Side-chain replacements in a minibinder against a Poribacteria DUF402 protein

The target was a DUF402 domain-containing protein from a Poribacteria bacterium, represented by this sequence, which may cover only one domain: MTGKIDLIYKRLPNCINHFEQKLVYKDRSVIVTTQQITPSEPIVIEGITVLGPNFWAIWFIFAKQWYDLGKIYNPQGKFTGYYCDIIKPMKRSGTQIEITDLFLDLWVTPDLGYQILDRDEFASAIQNGWIEPDLASQAQQALDQLISVVESTNFPPEPVKLFDLDCIVENTGLAQPDM

The starting design was a minibinder of 94 residues: NLSGLSGPEAEREERRADHLLEDRRLRGVAIFEGRLVEARTQDPAEVLQELDAELRALKAEPDLEGEAVDHMEAFIAIALGYFRREVAAWLARQ

Folding the sequences together gives this model.
Amino acid sequence: MTGKIDLIYKRLPNCINHFEQKLVYKDRSVIVTTQQITPSEPIVIEGITVLGPNFWAIWFIFAKQWYDLGKIYNPQGKFTGYYCDIIKPMKRSGTQIEITDLFLDLWVTPDLGYQILDRDEFASAIQNGWIEPDLASQAQQALDQLISVVESTNFPPEPVKLFDLDCIVENTGLAQPDM
Amino acid sequence: NLSGLSGPEAEREERRADHLLEDRRLRGVAIFEGRLVEARTQDPAEVLQELDAELRALKAEPDLEGEAVDHMEAFIAIALGYFRREVAAWLARQ
């Protein structure tokens, strides 16, 4: 039997979605899930598709942090980089977690280069009044701090290194793919 | 039996379990890192055996119960798998 968690994903101003995530591990500071993903548009960095159809993500959602992190693998199991979302720190209750997306995303390459994604989305959210000025300021500060951590090579956080490709294989460690 | 627990009581027990598990993960990571370095100069099969035993001793410490035990087992499985792959990669480069 595989563990499950209900992710309540909020996108300002009024969008709320529930996603069931496959739970690999949780403790006080981190929740680790896995997901096969297909983005609406591929992400290509220096001619390499780093996120595309049927890729795998190991998601890390941290207590008290303003970002979550996806460790991304292509369908052949090759690590292609980190996808980071700027969020309000998660709220946890039982088997539910709640995150609020703040419209800022960062791609971090395996060699710790980085690229800010979808810059216009954040600007549009501010212009449309979807995000309050104080919260937008906090989101920008969170992105700047994350970039600083990447630039100082103090990235990724400790749990990210150990939870690797085996999470995708071992996420059936309770034996059943369809339980 | 959690059927008698609700709201604040269930949340408190969840937080306690999460704290215990975090402590064991952090201690487990430290053990893992030391053993991974040791495998460069010692027989990796023997180091893996010692790593497995040490991580299982952490799991066996008192007060870890319920789903937290399953999460500790998942952590151990992932750490041992990562150890095997890292050692195999290093040996392939020899």

All structures and binding effects described here were predicted by computation, and none was measured.

The site had two neighbouring parts. One was a strand and loop running from target L23 to V30, which presented the ring of Y25 and the charged run K26, D27 and R28, with R92 nearby. The other was a helical stretch carrying target E158, K161 and L162, followed by F163 and D164 in a loop. Helix 1 of the binder lay mainly along the first part and reached across to the second, and helix 3 also touched both. Each step made one replacement in the template, meaning the best-ranked binder up to that point, and was judged against it.

The first step, Y to R at position 82, was predicted to weaken binding greatly. In the starting design, Y82 on binder helix 3 rested against target L162. With arginine there, the binder could not be placed reliably on the target, so no new contacts could be assigned. A flexible, charged side chain was probably a poor substitute for a ring lying against leucine.

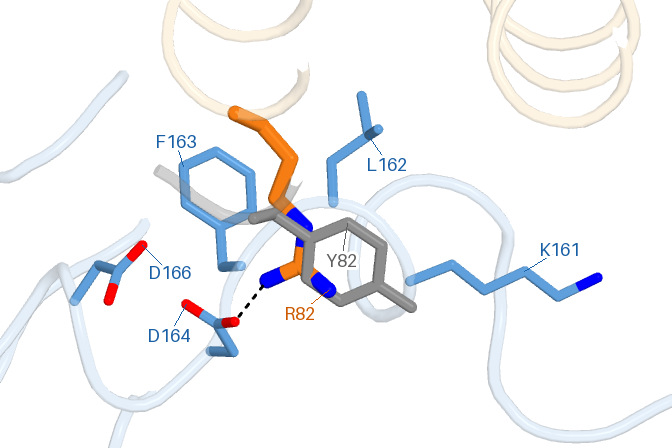
Y to R at binder position 82, with the old side chain in gray, the new one in orange, and target K161, L162, F163, D164 and D166 in blue. These views use one predicted model apiece and draw its polar contacts as dashes; the discussion ignores those that don't recur across predictions.

The replacement of L to A at position 21 was strongly disfavored by the calculation. Binder L21, on helix 1, had touched target Y25 and D27, whereas alanine reached only D27. Binder F75 also lost its contact with target Y25, and a new salt bridge from binder E67 to target K26 did not make up the difference. The short side chain appeared to leave the target's tyrosine less well covered.

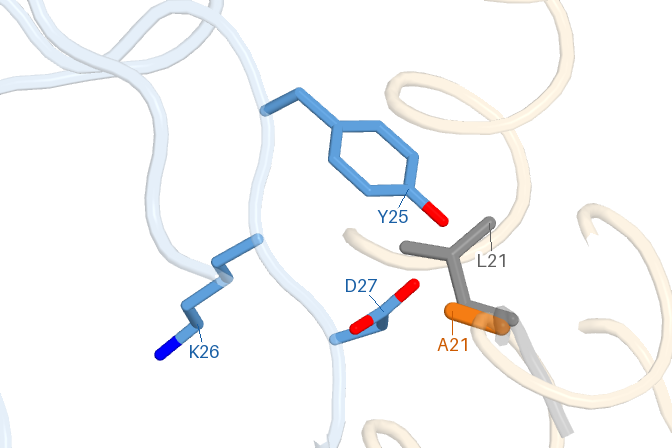
L to A at binder position 21, beside target Y25, K26 and D27.

With D to N at position 18, the design was expected to be a much weaker binder. D18 on helix 1 had lain against target D27 and R28, made a backbone-to-backbone hydrogen bond with R28, and formed a salt bridge with target R92. The variant yielded no dependable model of the complex. Asparagine is close to aspartate in shape but neutral, which suggested that the negative charge mattered.

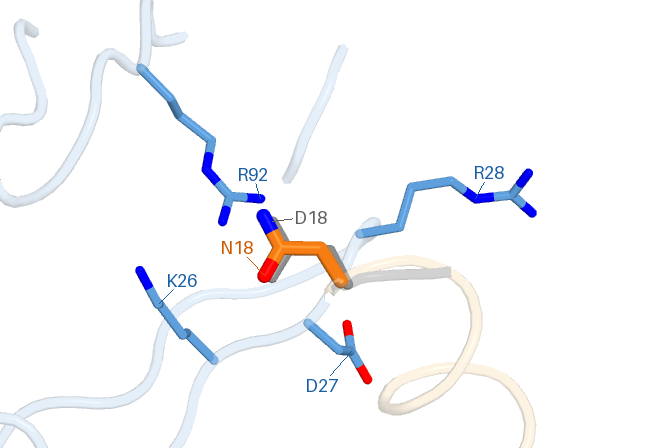
D to N at binder position 18, with the variant laid onto the template's pose near target K26, D27, R28 and R92.

At the same site, D to W at position 18 was predicted to destabilize the complex severely. Again the binder's placement was uncertain. Tryptophan could not replace the salt bridge to target R92, and its bulk may have hindered the close approach of the two backbones, although loss of the charge was the simplest explanation covering both replacements.

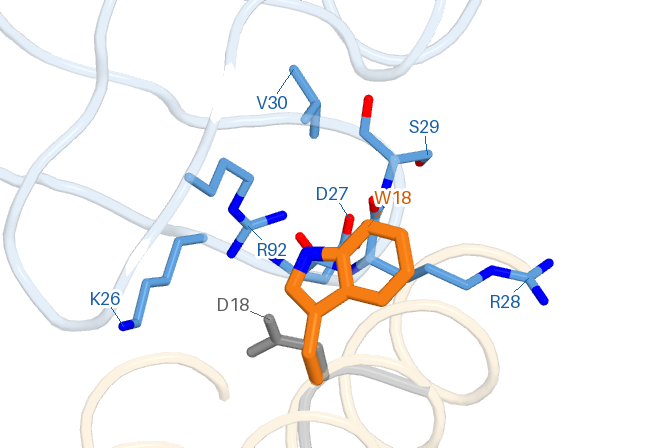
D to W at binder position 18, with the variant overlaid on the template's pose beside target K26 through V30 and R92.

The next step, F to L at position 32, was predicted to strengthen binding greatly. F32 on binder helix 1 had packed against target L162, while the smaller leucine only grazed it, and binder F75 lost its own contact with L162. These losses did not explain the gain. One possibility was that leucine kept the position nonpolar while fitting more easily than a rigid ring. The L32 variant became the template.

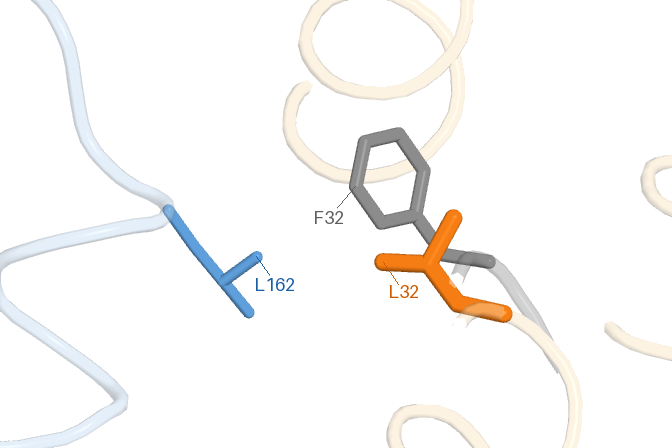
F to L at binder position 32, next to target L162.

Repeated on this template, Y to R at position 82 was heavily disfavored by the calculation. The tyrosine now lay against target K161 as well as L162, and the arginine variant once more had no reliable bound arrangement. Besides removing the ring, arginine would bring a positive charge close to the target's lysine, which may have added to the cost.

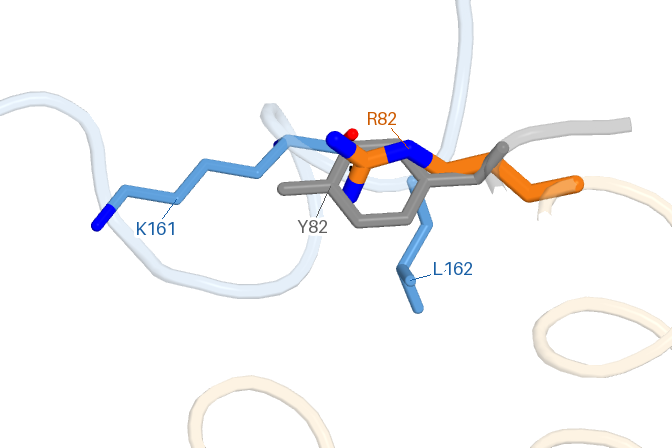
Y to R at binder position 82, with target K161 and L162.

The variant with H to S at position 71 was expected to be a weaker binder. From helix 3, H71 had spanned target L23, Y25 and K26, but serine touched only Y25. Farther along the helix, the template's contacts from binder A77 to target N171 and from binder I78 to target I168 also disappeared. Serine seemed too short to cover the strand as the histidine ring had.

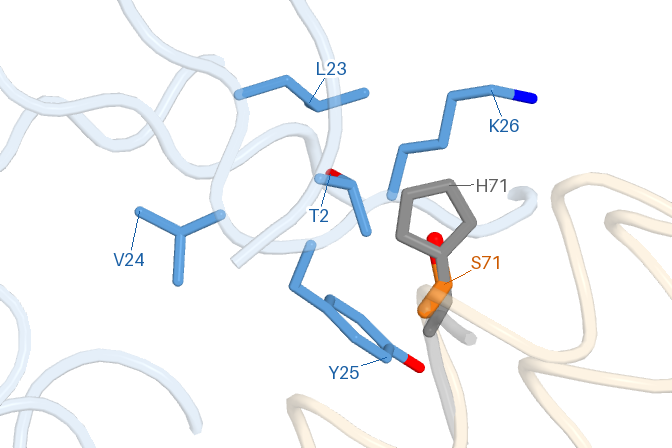
H to S at binder position 71, among target T2, L23, V24, Y25 and K26.

The replacement of L to K at position 21 was predicted to weaken binding. In place of leucine's packing against target Y25 and D27, lysine made a hydrogen bond to the backbone of target K26, which left the two positive charges close together. Binder H71 lost contact with target L23 and K26, and binder F75 with target Y25. Repulsion and lost packing probably outweighed the new bond.

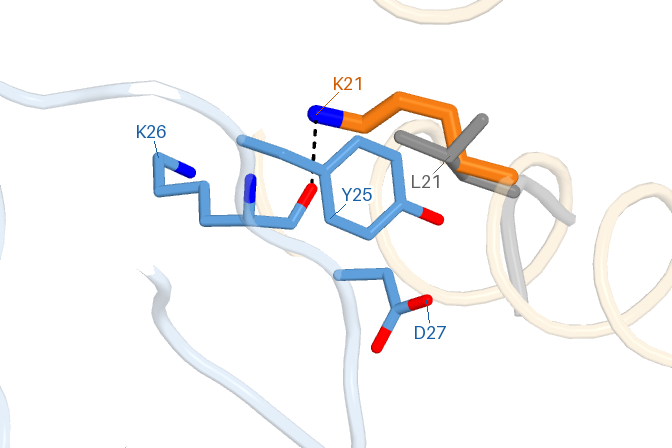
L to K at binder position 21, shown with target Y25, K26 and D27.

The calculation strongly disfavored R to H at position 25. Binder R25, on helix 1, had linked the two parts of the site through salt bridges to target D27 and E158, while lying against target Y25 and hydrogen bonding to Y25 and S29. Histidine kept the packing on Y25 and bonded to the backbone of target K26, but formed neither salt bridge. The binder shifted, so that its E22 paired with target R92, its E14 lost the salt bridge to target K26, and its D18 lost the backbone bond to target R28. A shorter, mostly neutral side chain apparently could not hold the original alignment.

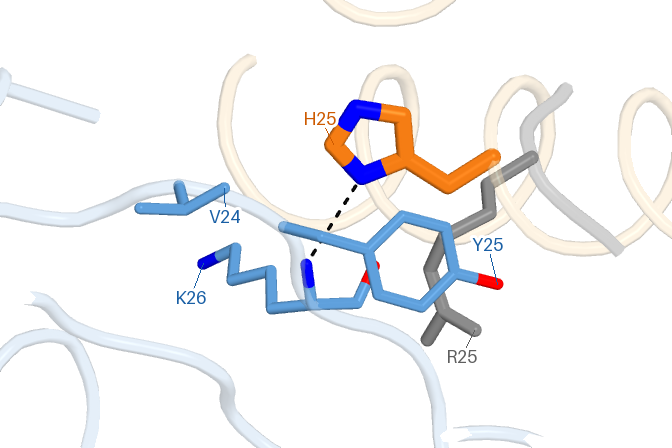
R to H at binder position 25, with the old binder laid onto the new pose beside target V24, Y25 and K26.

The step from Y to F at position 82 was predicted to destabilize the complex greatly. Phenylalanine retained the ring that had rested on target K161 and L162, yet no trustworthy placement of the binder emerged. This pointed to a role for the hydroxyl group, although the tyrosine's contacts included no hydrogen bond to the target that would explain it.

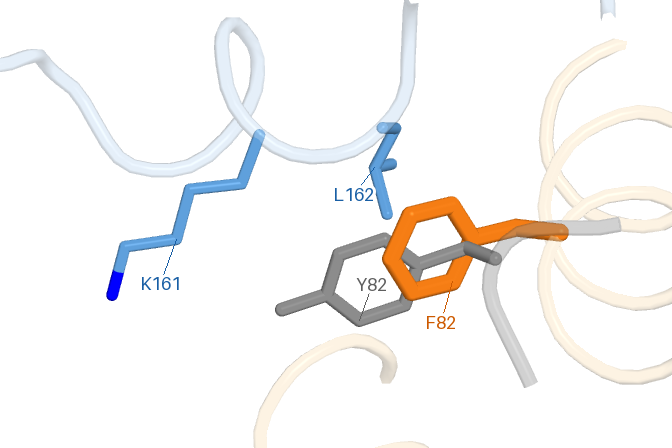
Y to F at binder position 82, alongside target K161 and L162.

With R to V at position 25, the design was expected to be a far weaker binder. Its position on the target could not be modelled with confidence. Valine has neither the reach nor the charge to pair with target D27 and E158. Taken with the histidine result, this suggested that the position depended on a long, positively charged side chain.

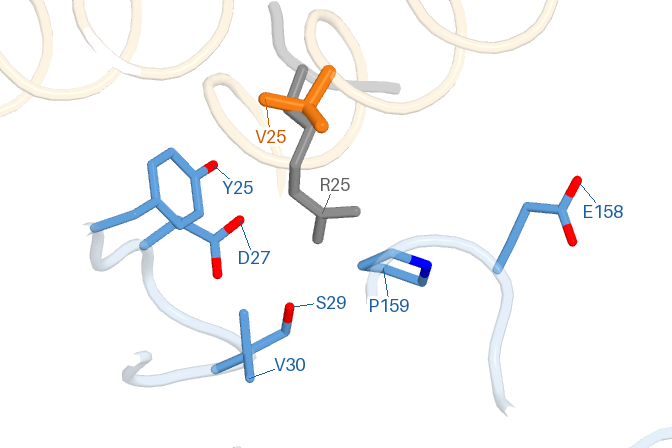
R to V at binder position 25, with target Y25, D27, S29, V30, E158 and P159.

The replacement of Y to M at position 82 was predicted to weaken binding by a wide margin. Methionine still touched target L162 but no longer K161, and binder F75 regained contact with L162. Nonpolar contact with that leucine therefore seemed insufficient. Arginine, phenylalanine and methionine all lacked the combination of ring and hydroxyl, which may have been what suited tyrosine to this spot.

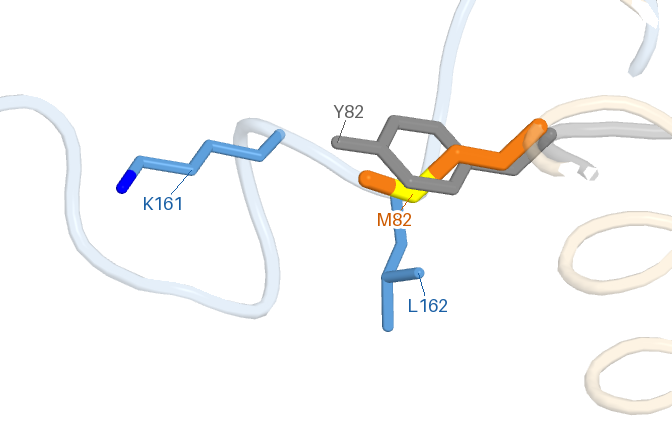
Y to M at binder position 82, near target K161 and L162.

The step from L to W at position 21 left predicted binding about the same. Where leucine had touched target Y25 and D27, tryptophan lay against D27 and R28 and hydrogen bonded to D27. The binder moved, and its E14 and D18 exchanged their salt bridges with target K26 for ones with target R28, while D18 also reached target K64. The new contacts seemed to balance those lost. Set beside alanine and lysine, the result suggested a preference for a sizeable, uncharged side chain. The template kept L21.

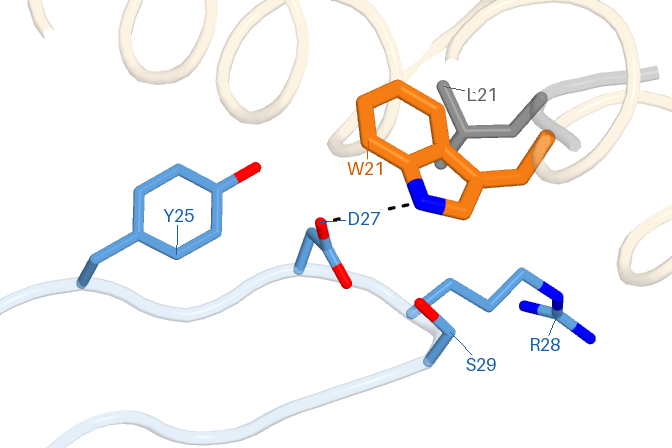
L to W at binder position 21, with the old binder overlaid on the new pose near target Y25, D27, R28 and S29.

The calculation neither favored nor disfavored H to D at position 19. H19 on helix 1 had leaned against target R28, and aspartate formed a salt bridge with it instead. Meanwhile binder A77 and I78 lost their respective contacts with target N171 and I168. Those losses, or the cost of drawing charged groups out of water, may have cancelled any benefit. H19 was retained.

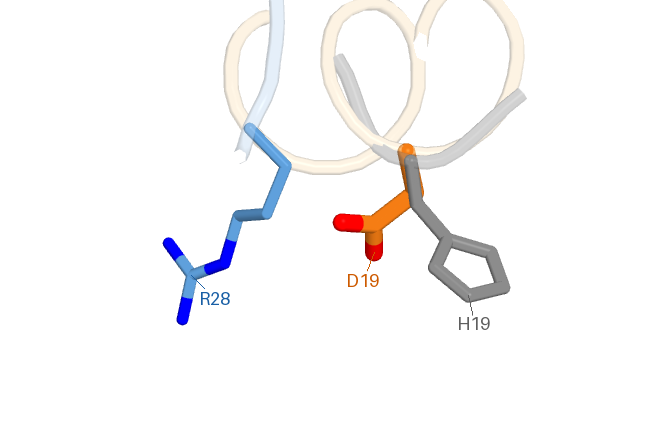
H to D at binder position 19, next to target R28.

The replacement of A to R at position 77 was predicted to destabilize the complex severely. A77 on binder helix 3 had sat against target N171, and the arginine variant gave no credible bound structure. There may have been too little room for a long, charged side chain, but this replacement alone could not separate size from charge.

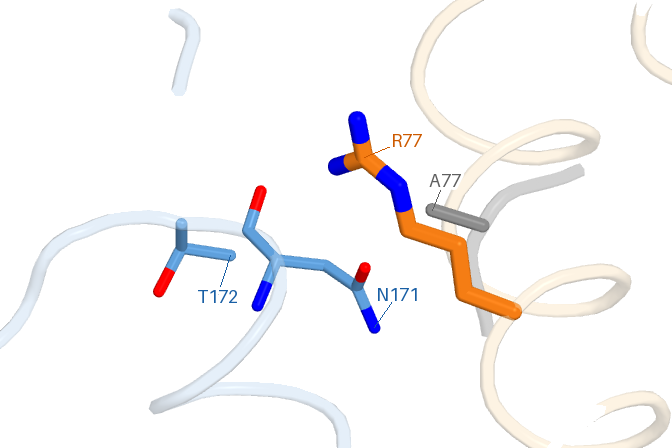
A to R at binder position 77, with the variant laid onto the template's pose beside target N171 and T172.

The variant with I to E at position 78 was expected to be a much weaker binder. I78 on helix 3 had nestled against a nonpolar patch formed by target L162, F163, C167 and I168. With glutamate, the binding arrangement was left unresolved. Burying a carboxylate in that patch without a compensating charge was the likely penalty.

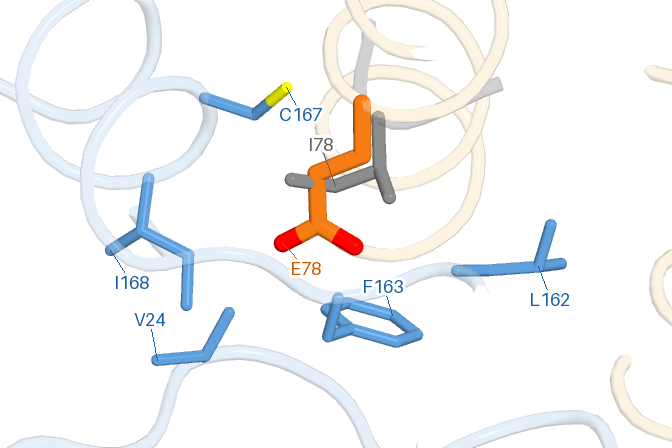
I to E at binder position 78, with the variant overlaid on the template's pose among target V24, L162, F163, C167 and I168.

The variant with I to A at position 78 was expected to be a stronger binder. Alanine stayed in contact with target L162 and F163 but no longer reached C167 or I168. Binder A77 parted from target N171, while binder F75 regained its packing against L162. The smaller side chain may have let helix 3 settle more comfortably around that leucine while, unlike glutamate, keeping the patch nonpolar. A78 was carried forward with L32 in the new template.

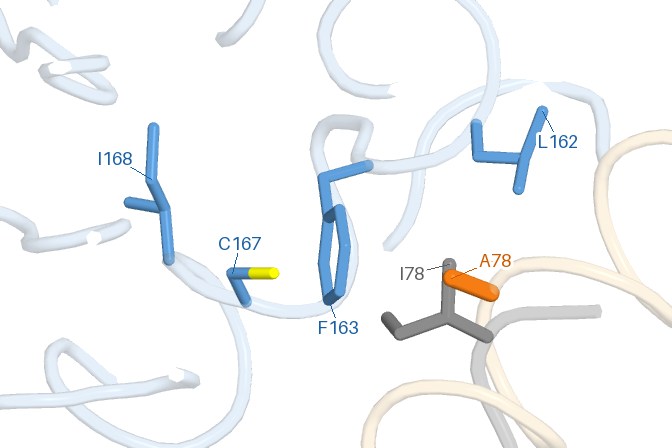
I to A at binder position 78, with target L162, F163, C167 and I168.

The step from E to D at position 22 was predicted to leave binding essentially unchanged. On helix 1, both acids lay against target D27 and R28, hydrogen bonded to target S29, and sat near the like charge of D27. The shorter aspartate lacked the salt bridge to R28, and binder R25 lost its hydrogen bond to S29. Neither interaction appeared decisive, and the template kept E22.

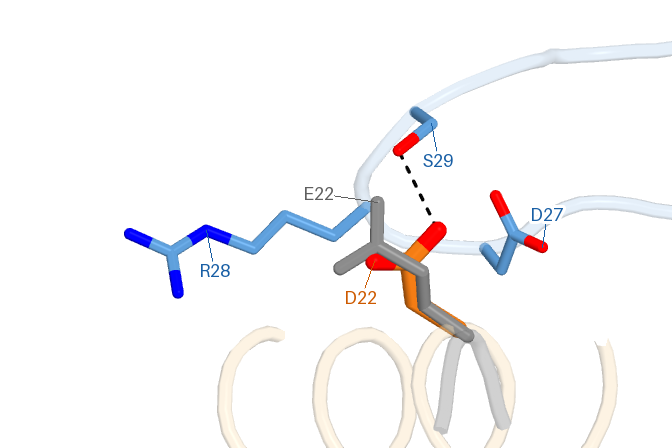
E to D at binder position 22, beside target D27, R28 and S29.

The best-ranked design of the series combined F to L at position 32 with I to A at position 78. Its interface was modelled with confidence, and it was expected to be a much stronger binder than the starting design. Its sequence was: NLSGLSGPEAEREERRADHLLEDRRLRGVAILEGRLVEARTQDPAEVLQELDAELRALKAEPDLEGEAVDHMEAFIAAALGYFRREVAAWLARQ

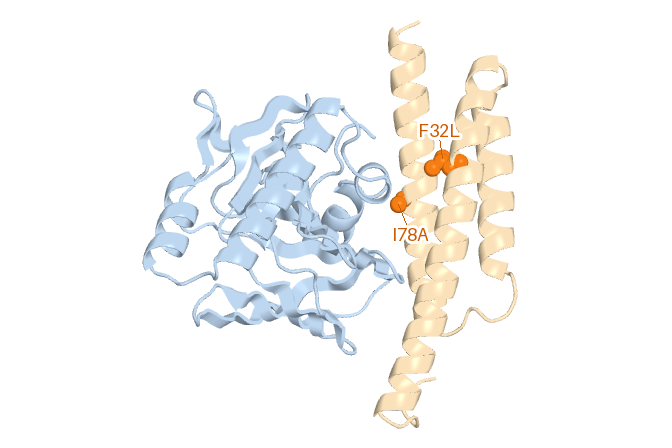
The whole final complex, with the target in pale blue, the binder in pale orange, and the replaced side chains L32 and A78 as orange spheres.

Overall, the predictions favored a binder whose helix 1 matched the target's charges. This meant aspartate at position 18, paired in the final model with target K26 and R92, and arginine at position 25, spanning target D27 and E158. Between them, position 21 was best served by a substantial uncharged side chain, either leucine or tryptophan. Binder positions 19 and 22 each accepted aspartate without benefit.

On helix 3, the predictions favored histidine over serine at position 71 against the target's strand, and tyrosine over every alternative tried at position 82 against target K161 and L162. Binder F75 touched both target Y25 and L162, and binder R85 paired with target D164, but neither was varied. Around target L162, smaller nonpolar side chains were preferred at two binder positions, leucine at 32 and alanine at 78. The changes to avoid, according to the calculation, were removing the charge at 18 or 25, shrinking 21 or 71, replacing the tyrosine at 82, and introducing lysine at 21, arginine at 77 or glutamate at 78.